Q: The target is a bacterial protein with a thioredoxin-like fold domain. What chemical problem does its site pose?

A: Much of the site is loop, where aromatic and aliphatic side chains lie among exposed backbone groups. A binder has to cover the greasy parts while leaving hydrogen-bond partners for the polar ones. All structures and binding effects here are computed, and none is measured in a laboratory.

Q: The target sequence is: MPLIMLMLLGAIAPAWGDELVMFGQQGCPYCAAWNREIGKIYDKTDEAKQVPLRRVDIHAERPADLRAVAGIHFTPTFVVMHCGREAARIVGYAGQELFWEQLDAALASIKKTTPAASPAPCSS

The starting binder, a 68-residue miniprotein, is: DENLYLNFEKMEFQYGDGFYTFSELREMYKNSKSKEEKEEIKKMANIAREELLEYGGLTEKQVKLLKL

Folding the sequences together gives this model.
């Protein structure tokens, strides 16, 4: 059995990439507001280059890599995943200015704790 | 800015199997005839305020404006 085949199976773990996980649900007015005001343009932003958006419905079966993410009581709730772990959380959506302030602060905090020159910034 | 807390008055908070806004919790508290029910509504509001203080971007002064 080639070792390359086993490494490819292990490489499907999404915990290697950082993400912005949006926990939402159907009929959520503030989720709809975020989607309209931010979501339509998010993938074109510098923030999205670092933390691509991932949408998760709070009523669906929780993806395996997000099982440790607990206490989601508001929708929307945004979780910044770094190295497979929750690094920051934004509860609710109270407008664009506050959202960007909170997200940018979270990303700056990650940059401080992860050396930019490190060839392997994550270790599990 | 100082009125930022108003954005959360109508945002739903999940507690158990139910979803509630602060506006709804306030009305339920006002109309409750049971000491036990009033204490449970206070508990719900406190949990929501703690989450907003920790993760909602509100200051302690601002979360205290979300009153029952």
């Amino acid at each position: 059995m080639p070792l390359i085949m086993l490494m490819l199976l292990g490489a499907i773990a999404p915990a290697w990439g950082d993400e912005l996980v949006m926990f939402g649900q159907q009929g959520c007015p503030y989720c709809a507001a975020w989607n309209r005001e931010i979501g339509k343009i998010y993938d074109k932003t510098d923030e999205a280059k670092q933390v691509p958006l991932r949408r998760v419905d709070i009523h669906a079966e929780r993806p395996a890599d997000l099982r440790a993410v607990a206490g989601i009581h508001f929708t929307p709730t945004f979780v910044v995943m770094h190295c497979g772990r929750e690094a920051a959380r934004i509860v609710g959506y109270a407008g664009q200015e506050l959202f960007w302030e909170q997200l940018d602060a979270a990303l700056a905090s990650i940059k401080k704790t992860t050396p930019a020159a490190s060839p392997a910034p994550c270790s599990s | 800015d100082e009125n930022l807390y108003l954005n959360f008055e109508k945002m739903e908070f999940q507690y158990g199997d139910g979803f509630y806004t602060f506006s709804e919790l306030r009305e339920m508290y006002k109309n409750s005839k049971s000491k036990e029910e009033k204490e449970e509504i206070k508990k719900m509001a406190n949990i929501a305020r703690e989450e907003l203080l920790e993760y909602g971007g509100l200051t302690e002064k601002q979360v205290k404006l979300l009153k029952l």

The opening candidate is L4Y. The binder's Leu4, in its first helix, rests against target Leu98. Is the prediction gain, loss or no change?

A: Loss. The model cannot place this variant reliably, so there are no new contacts to read. The larger ring may be hard to accommodate in the starting design, which remains the working design.

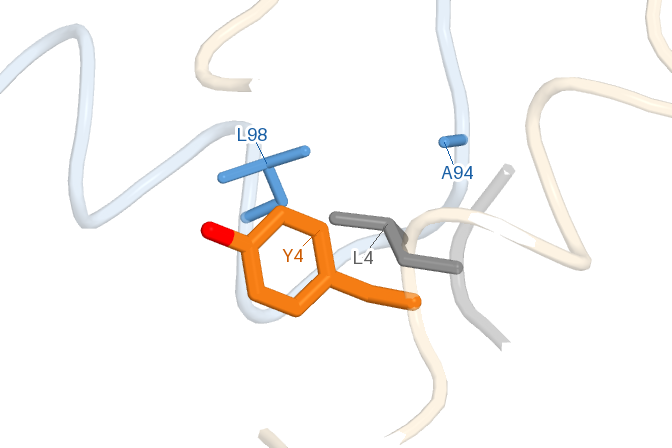
L4Y near target Ala94 and Leu98, with the old side chain gray, the new one orange and target residues blue. Here and below, any dashes link polar atoms that lie close in one sampled model; some don't hold up in repeat predictions, and the text doesn't count them.

Q: The binder's Tyr55, in its third helix, lies against target Arg89 and Val91, and its backbone hydrogen-bonds to Val91 and Gln102. True or false: Y55Q is predicted to favor binding.

A: False; it is predicted to disfavor binding strongly, and no dependable pose emerges. Glutamine has the same backbone groups, so the likely deficit is the broad ring that covers the target's strand and may hold those groups in position. Tyr55 stays.

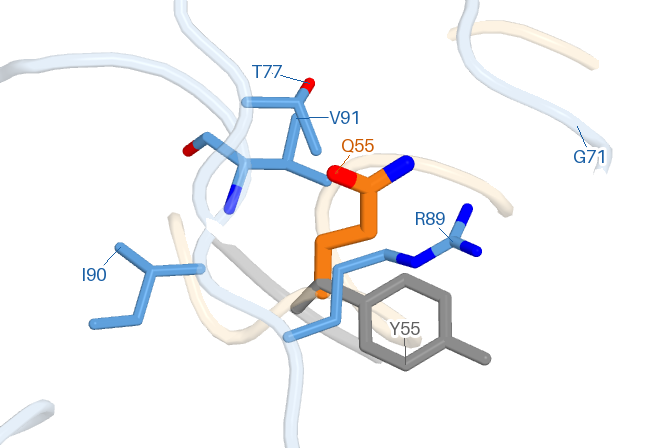
Y55Q laid onto the earlier design's pose, with target residues including Arg89, Ile90 and Val91.

Q: The binder's loop residue Met11 touches target Tyr30, Phe74 and Gly92. Would M11Q be expected to bind better or worse than the working design?

A: Neither; about the same. Gln11 keeps Tyr30 and Gly92, gives up Phe74 and hydrogen-bonds to the backbone of target Tyr93. Meanwhile, the backbone of binder Asn7 loses its bond to Tyr30. These changes may cancel, and the mutation is not adopted.

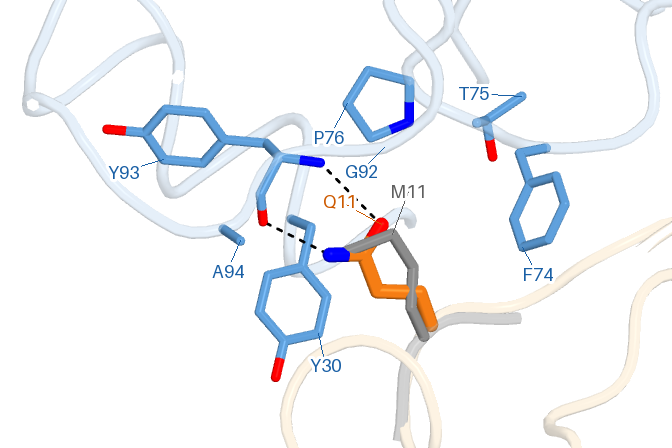
M11Q among target residues including Tyr30, Phe74, Gly92 and Tyr93.

Q: Lys10, in the same binder loop, only grazes target Tyr30. Does K10N reduce the predicted affinity?

A: No, it raises it. Asn10 also just brushes Tyr30. Elsewhere, binder Glu51 gains contact with target Phe74, while binder Phe13 leaves target His73. These contacts do not clearly explain the gain, though asparagine may suit the loop's shape. K10N enters the working design.

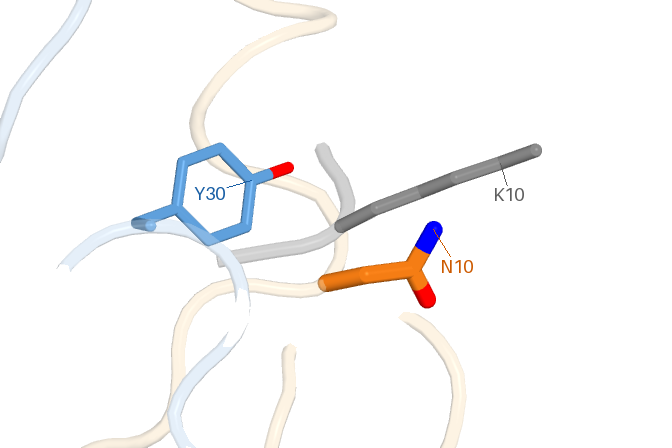
K10N beside target Tyr30.

Q: The binder's Glu51, in the third helix, hydrogen-bonds to target His73 and touches both it and Phe74. True or false: E51R changes predicted binding very little.

A: False; it deteriorates sharply, and the variant's placement is uncertain. Arginine replaces a hydrogen-bond acceptor with a longer, positively charged donor, probably a poor partner for this histidine. Glu51 is retained.

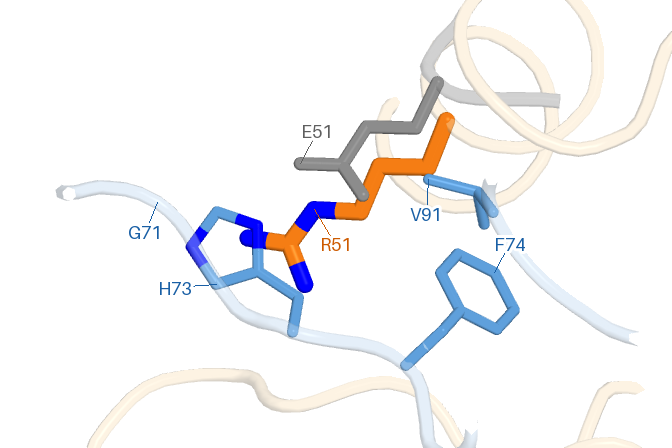
E51R laid onto the earlier design's pose, with target Gly71, His73, Phe74 and Val91.

Q: Next door, binder Leu52 sits against target Phe74. Does the model give L52F a gain, a loss or no change?

A: A loss. Phe52 keeps Phe74 and reaches target Val91, but binder Glu51 loses its hydrogen bond and contact with His73, and binder Met11 comes off Phe74. The bulkier ring seems to displace useful neighbors, so leucine stays.

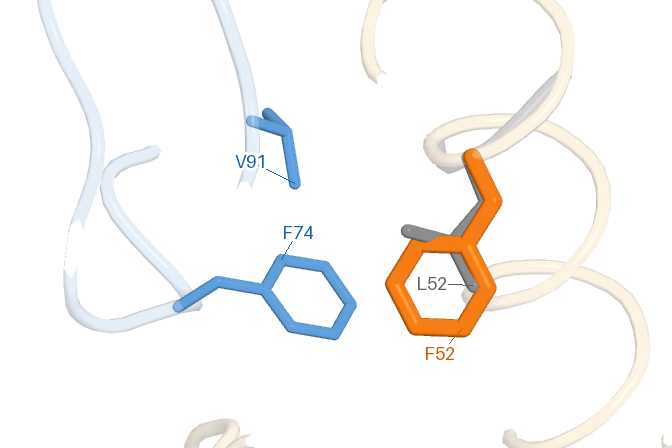
L52F with target Phe74 and Val91.

Q: With Asn10 in place, binder Met11 touches target Tyr30, Phe74, Gly92 and Tyr93. True or false: M11Q would now favor binding in the model.

A: True. Gln11 again leaves Phe74 and bonds to the Tyr93 backbone, while staying against Tyr30, Gly92 and Tyr93. This time no loss appears elsewhere, and binder Phe8 gains contact with Gly92. Glutamine probably supplies methionine's reach along with a polar tip for the exposed backbone, a benefit that appears to depend on the neighboring residue. M11Q is carried forward.

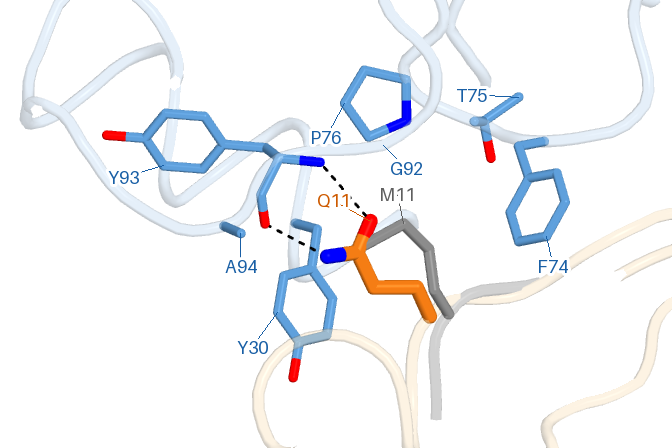
M11Q with target Tyr30, Phe74, Gly92, Tyr93 and nearby residues.

Q: Gln14, in the binder's first strand, touches target His73 and pairs with it backbone to backbone. Is Q14Y predicted to bind better or worse than the working design?

A: Worse. Tyr14 preserves the pairing and adds contact with target Ile58, and binder Phe19 reaches target Thr75. However, binder Glu51 slips off Phe74. The ring may shift how the binder sits on this loop, at a cost that the added contacts do not repay. Gln14 remains.

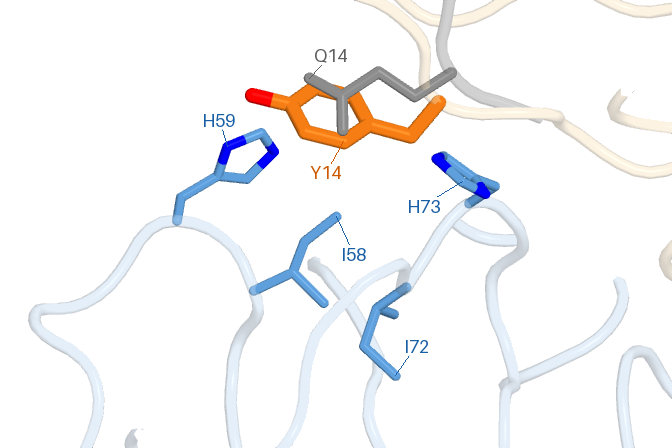
Q14Y with target Ile58, His59, Ile72 and His73.

Q: Binder Tyr55 still covers target Arg89 and Val91, with backbone bonds to Val91 and Gln102. Does Y55E reduce the computed affinity?

A: Yes, greatly, and the model finds no trustworthy arrangement. Glutamate could in principle pair with Arg89, but it fares badly, as glutamine does. That suggests the position needs tyrosine's flat, largely nonpolar surface more than a complementary charge. The mutation is dropped.

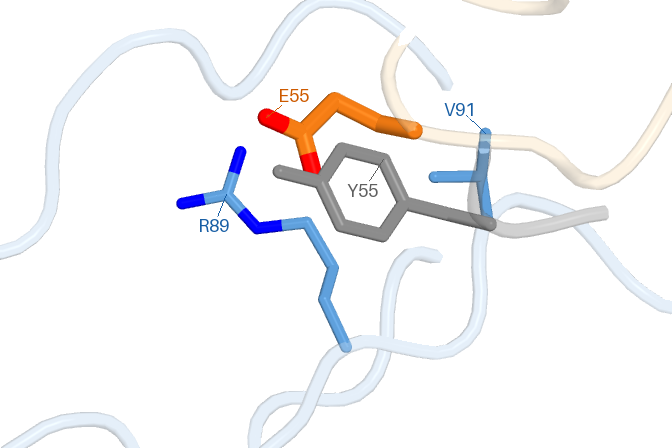
Y55E with target Arg89 and Val91.

Q: The binder's Gln11 lies against target Tyr30, Gly92 and Tyr93 and bonds to the Tyr93 backbone. True or false: Q11A makes very little difference to predicted binding.

A: False; it deteriorates a great deal. Ala11 touches Tyr30 and Phe74, but loses Gly92, Tyr93 and the hydrogen bond. Methionine also lacks that bond and is far less costly, so the missing length probably matters as well. Gln11 is kept.

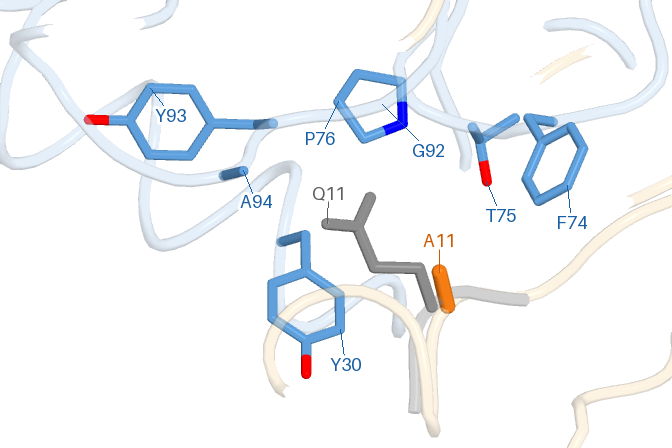
Q11A among target residues including Tyr30, Phe74, Gly92 and Tyr93.

Q: Q11V replaces the same glutamine, with its reach to target Gly92 and Tyr93. Predicted gain, loss or no change?

A: A large loss, with no pose firm enough to interpret. Valine is short and branches close to the backbone. Taken with alanine, it suggests that nonpolar character cannot substitute for a long, flexible side chain here. The working design is unchanged.

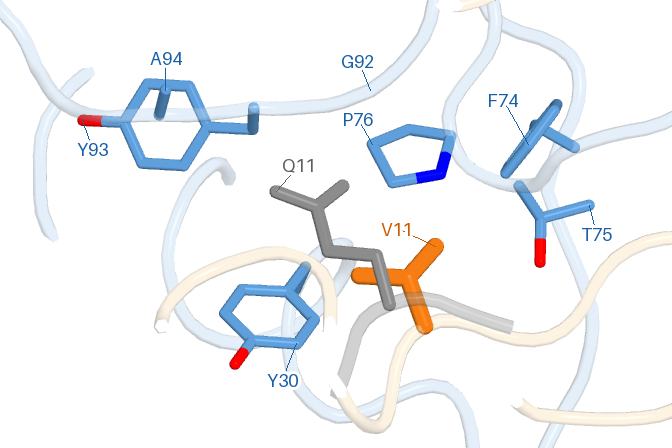
Q11V with target Tyr30, Phe74, Gly92, Tyr93 and their neighbors.

Q: Phe8, in the binder's first helix, lies over target Gly92 and Ala94. True or false: F8Q is expected to favor binding.

A: False; it is expected to disfavor binding heavily. Gln8 trades those contacts for a hydrogen bond to the backbone of target Val91. Binder Leu4 gains Ala94, and binder Asn7 and Asn10 settle against Tyr30, while Glu51 loses Phe74. Glycine and alanine leave a shallow surface that a ring can cover well, and a polar bond apparently cannot replace that cover. Phe8 stays.

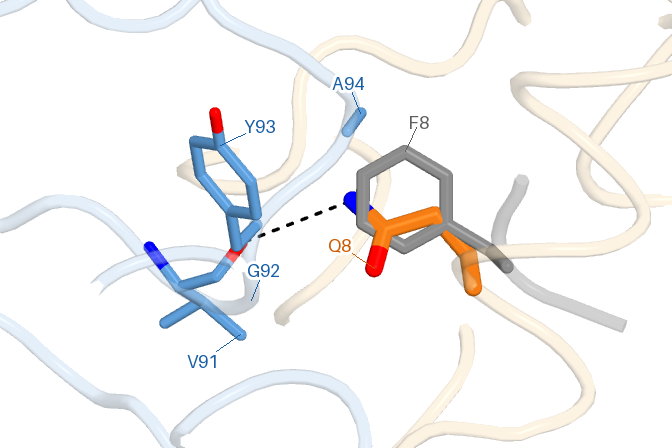
F8Q with target Val91, Gly92, Tyr93 and Ala94.

Q: The binder's Asn7, in the same helix, touches target Ala94. Would N7A bind better or worse in the model?

A: Better. Ala7 keeps Ala94, and its backbone hydrogen-bonds to target Tyr30, as that of Asn7 does in the starting design. Binder Glu12 also gains a bond to target Gln25. Alanine favors helices and is small, so it may steady this segment and let it sit closely. N7A joins the working design.

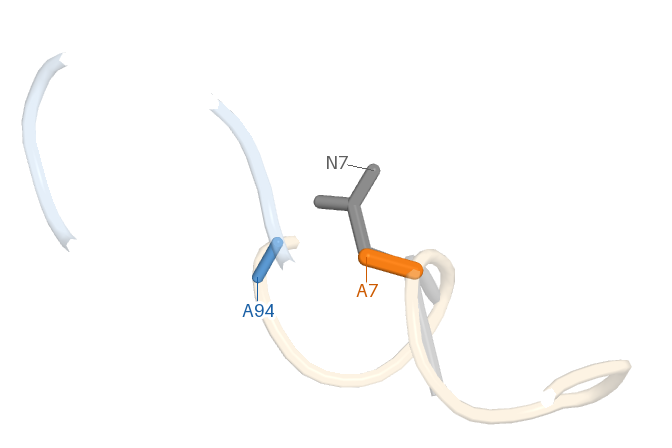
N7A beside target Ala94.

Q: With Ala7 present, binder Gln14 still touches target His73 and pairs with its backbone. Does Q14Y reduce the predicted affinity in this setting?

A: Yes, it reduces it. Tyr14 keeps the His73 interactions but adds nothing, and binder Glu51 again loses Phe74. The repeat supports the inference that a ring here disturbs the fit around that loop. Glutamine is retained.

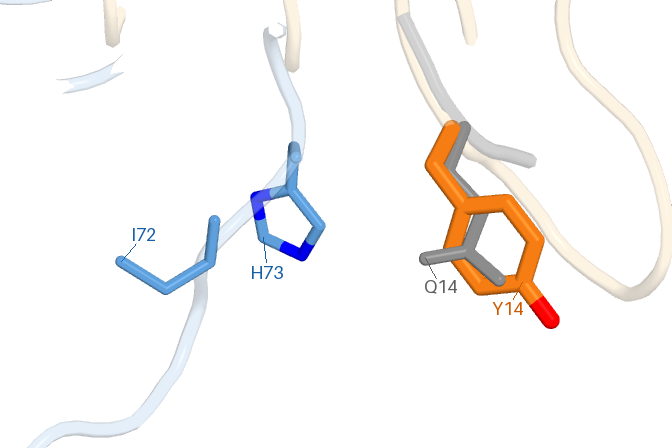
Q14Y with target Ile72 and His73.

Q: Binder Glu51 hydrogen-bonds to target His73 and lies against His73 and Phe74. True or false: E51Y changes computed binding very little.

A: False; it deteriorates severely. Tyr51 touches target Gly71, His73, Phe74 and Val91, and bonds to Arg89 and the Gly71 backbone, but the His73 bond is gone. The binder's first helix also shifts: Phe8 moves from Ala94 toward Phe74 and Val91, Leu4 leaves Leu98, and Ala7 loses its bond to Tyr30. As with arginine, a larger residue probably spoils the fit that glutamate provides, so Glu51 stays.

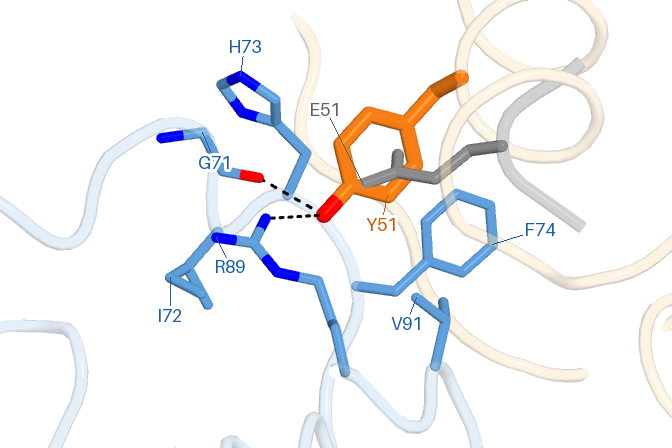
E51Y among target residues including Gly71, His73, Phe74, Arg89 and Val91.

Q: Binder Leu4 now touches both Ala94 and Leu98 of the target. Does L4Y bring a predicted gain, loss or no change?

A: A gain, and it is adopted. Tyr4 touches the same residues, perhaps covering them more fully. The contacts alone do not explain the reversal from the starting design. K10N, M11Q and N7A may have seated the helix so that a ring fits, though no candidate isolates which of them matters for this.

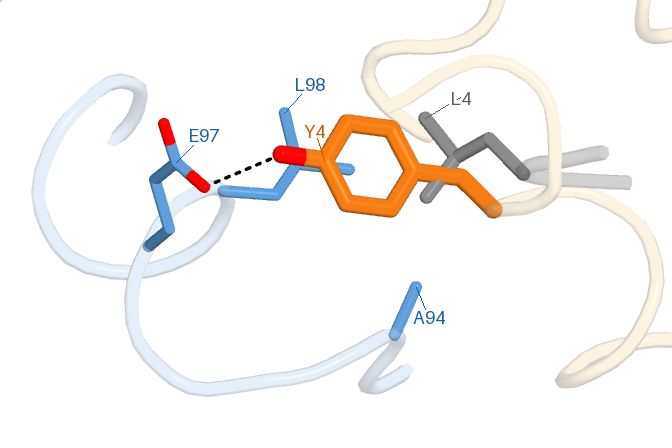
L4Y with target Ala94, Glu97 and Leu98.

Q: Which design comes out best overall?

A: The one combining L4Y, N7A, K10N and M11Q. It is predicted to bind far better than the start, with a confidently modelled interface. Its sequence is: DENYYLAFENQEFQYGDGFYTFSELREMYKNSKSKEEKEEIKKMANIAREELLEYGGLTEKQVKLLKL

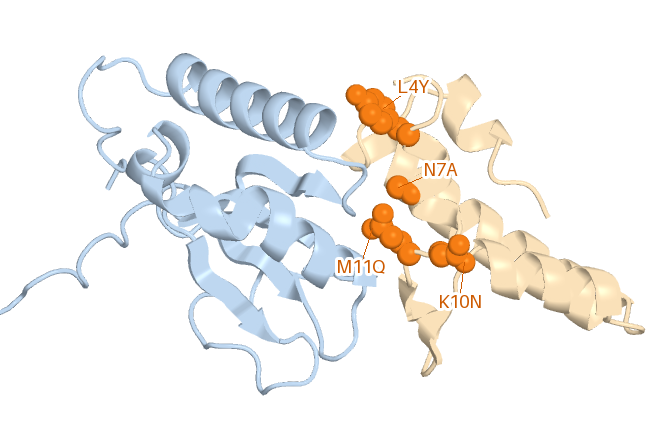
The final complex, with the target pale blue, the binder pale orange and the side chains that differ from the start as orange spheres.

Q: What does this target want from a binder?

A: The predictions favor aromatic cover from binder Tyr55 over target Arg89 and Val91, and from Phe8 over Gly92 and Ala94. They favor a long side chain at binder position 11, preferably glutamine bonding to the target's Tyr93 backbone, with asparagine at 10 and a small alanine at 7. With those in place, tyrosine at 4 suits target Ala94 and Leu98.

Around target His73 and Phe74, they favor keeping the binder's Glu51 as a hydrogen-bond partner, Leu52 as a modestly sized nonpolar neighbor and Gln14 on the pairing strand. Binder Phe13 and Ala48 also touch Phe74, Glu12 pairs with the Thr75 backbone, and Phe19 meets Gln25, Ile58 and His59, though no alternatives are tested at those positions.

The predictions argue against replacing the binder's rings at 8 or 55 with flexible polar side chains, shortening residue 11, or adding bulk at 14, 51 or 52, even when that bulk makes new contacts.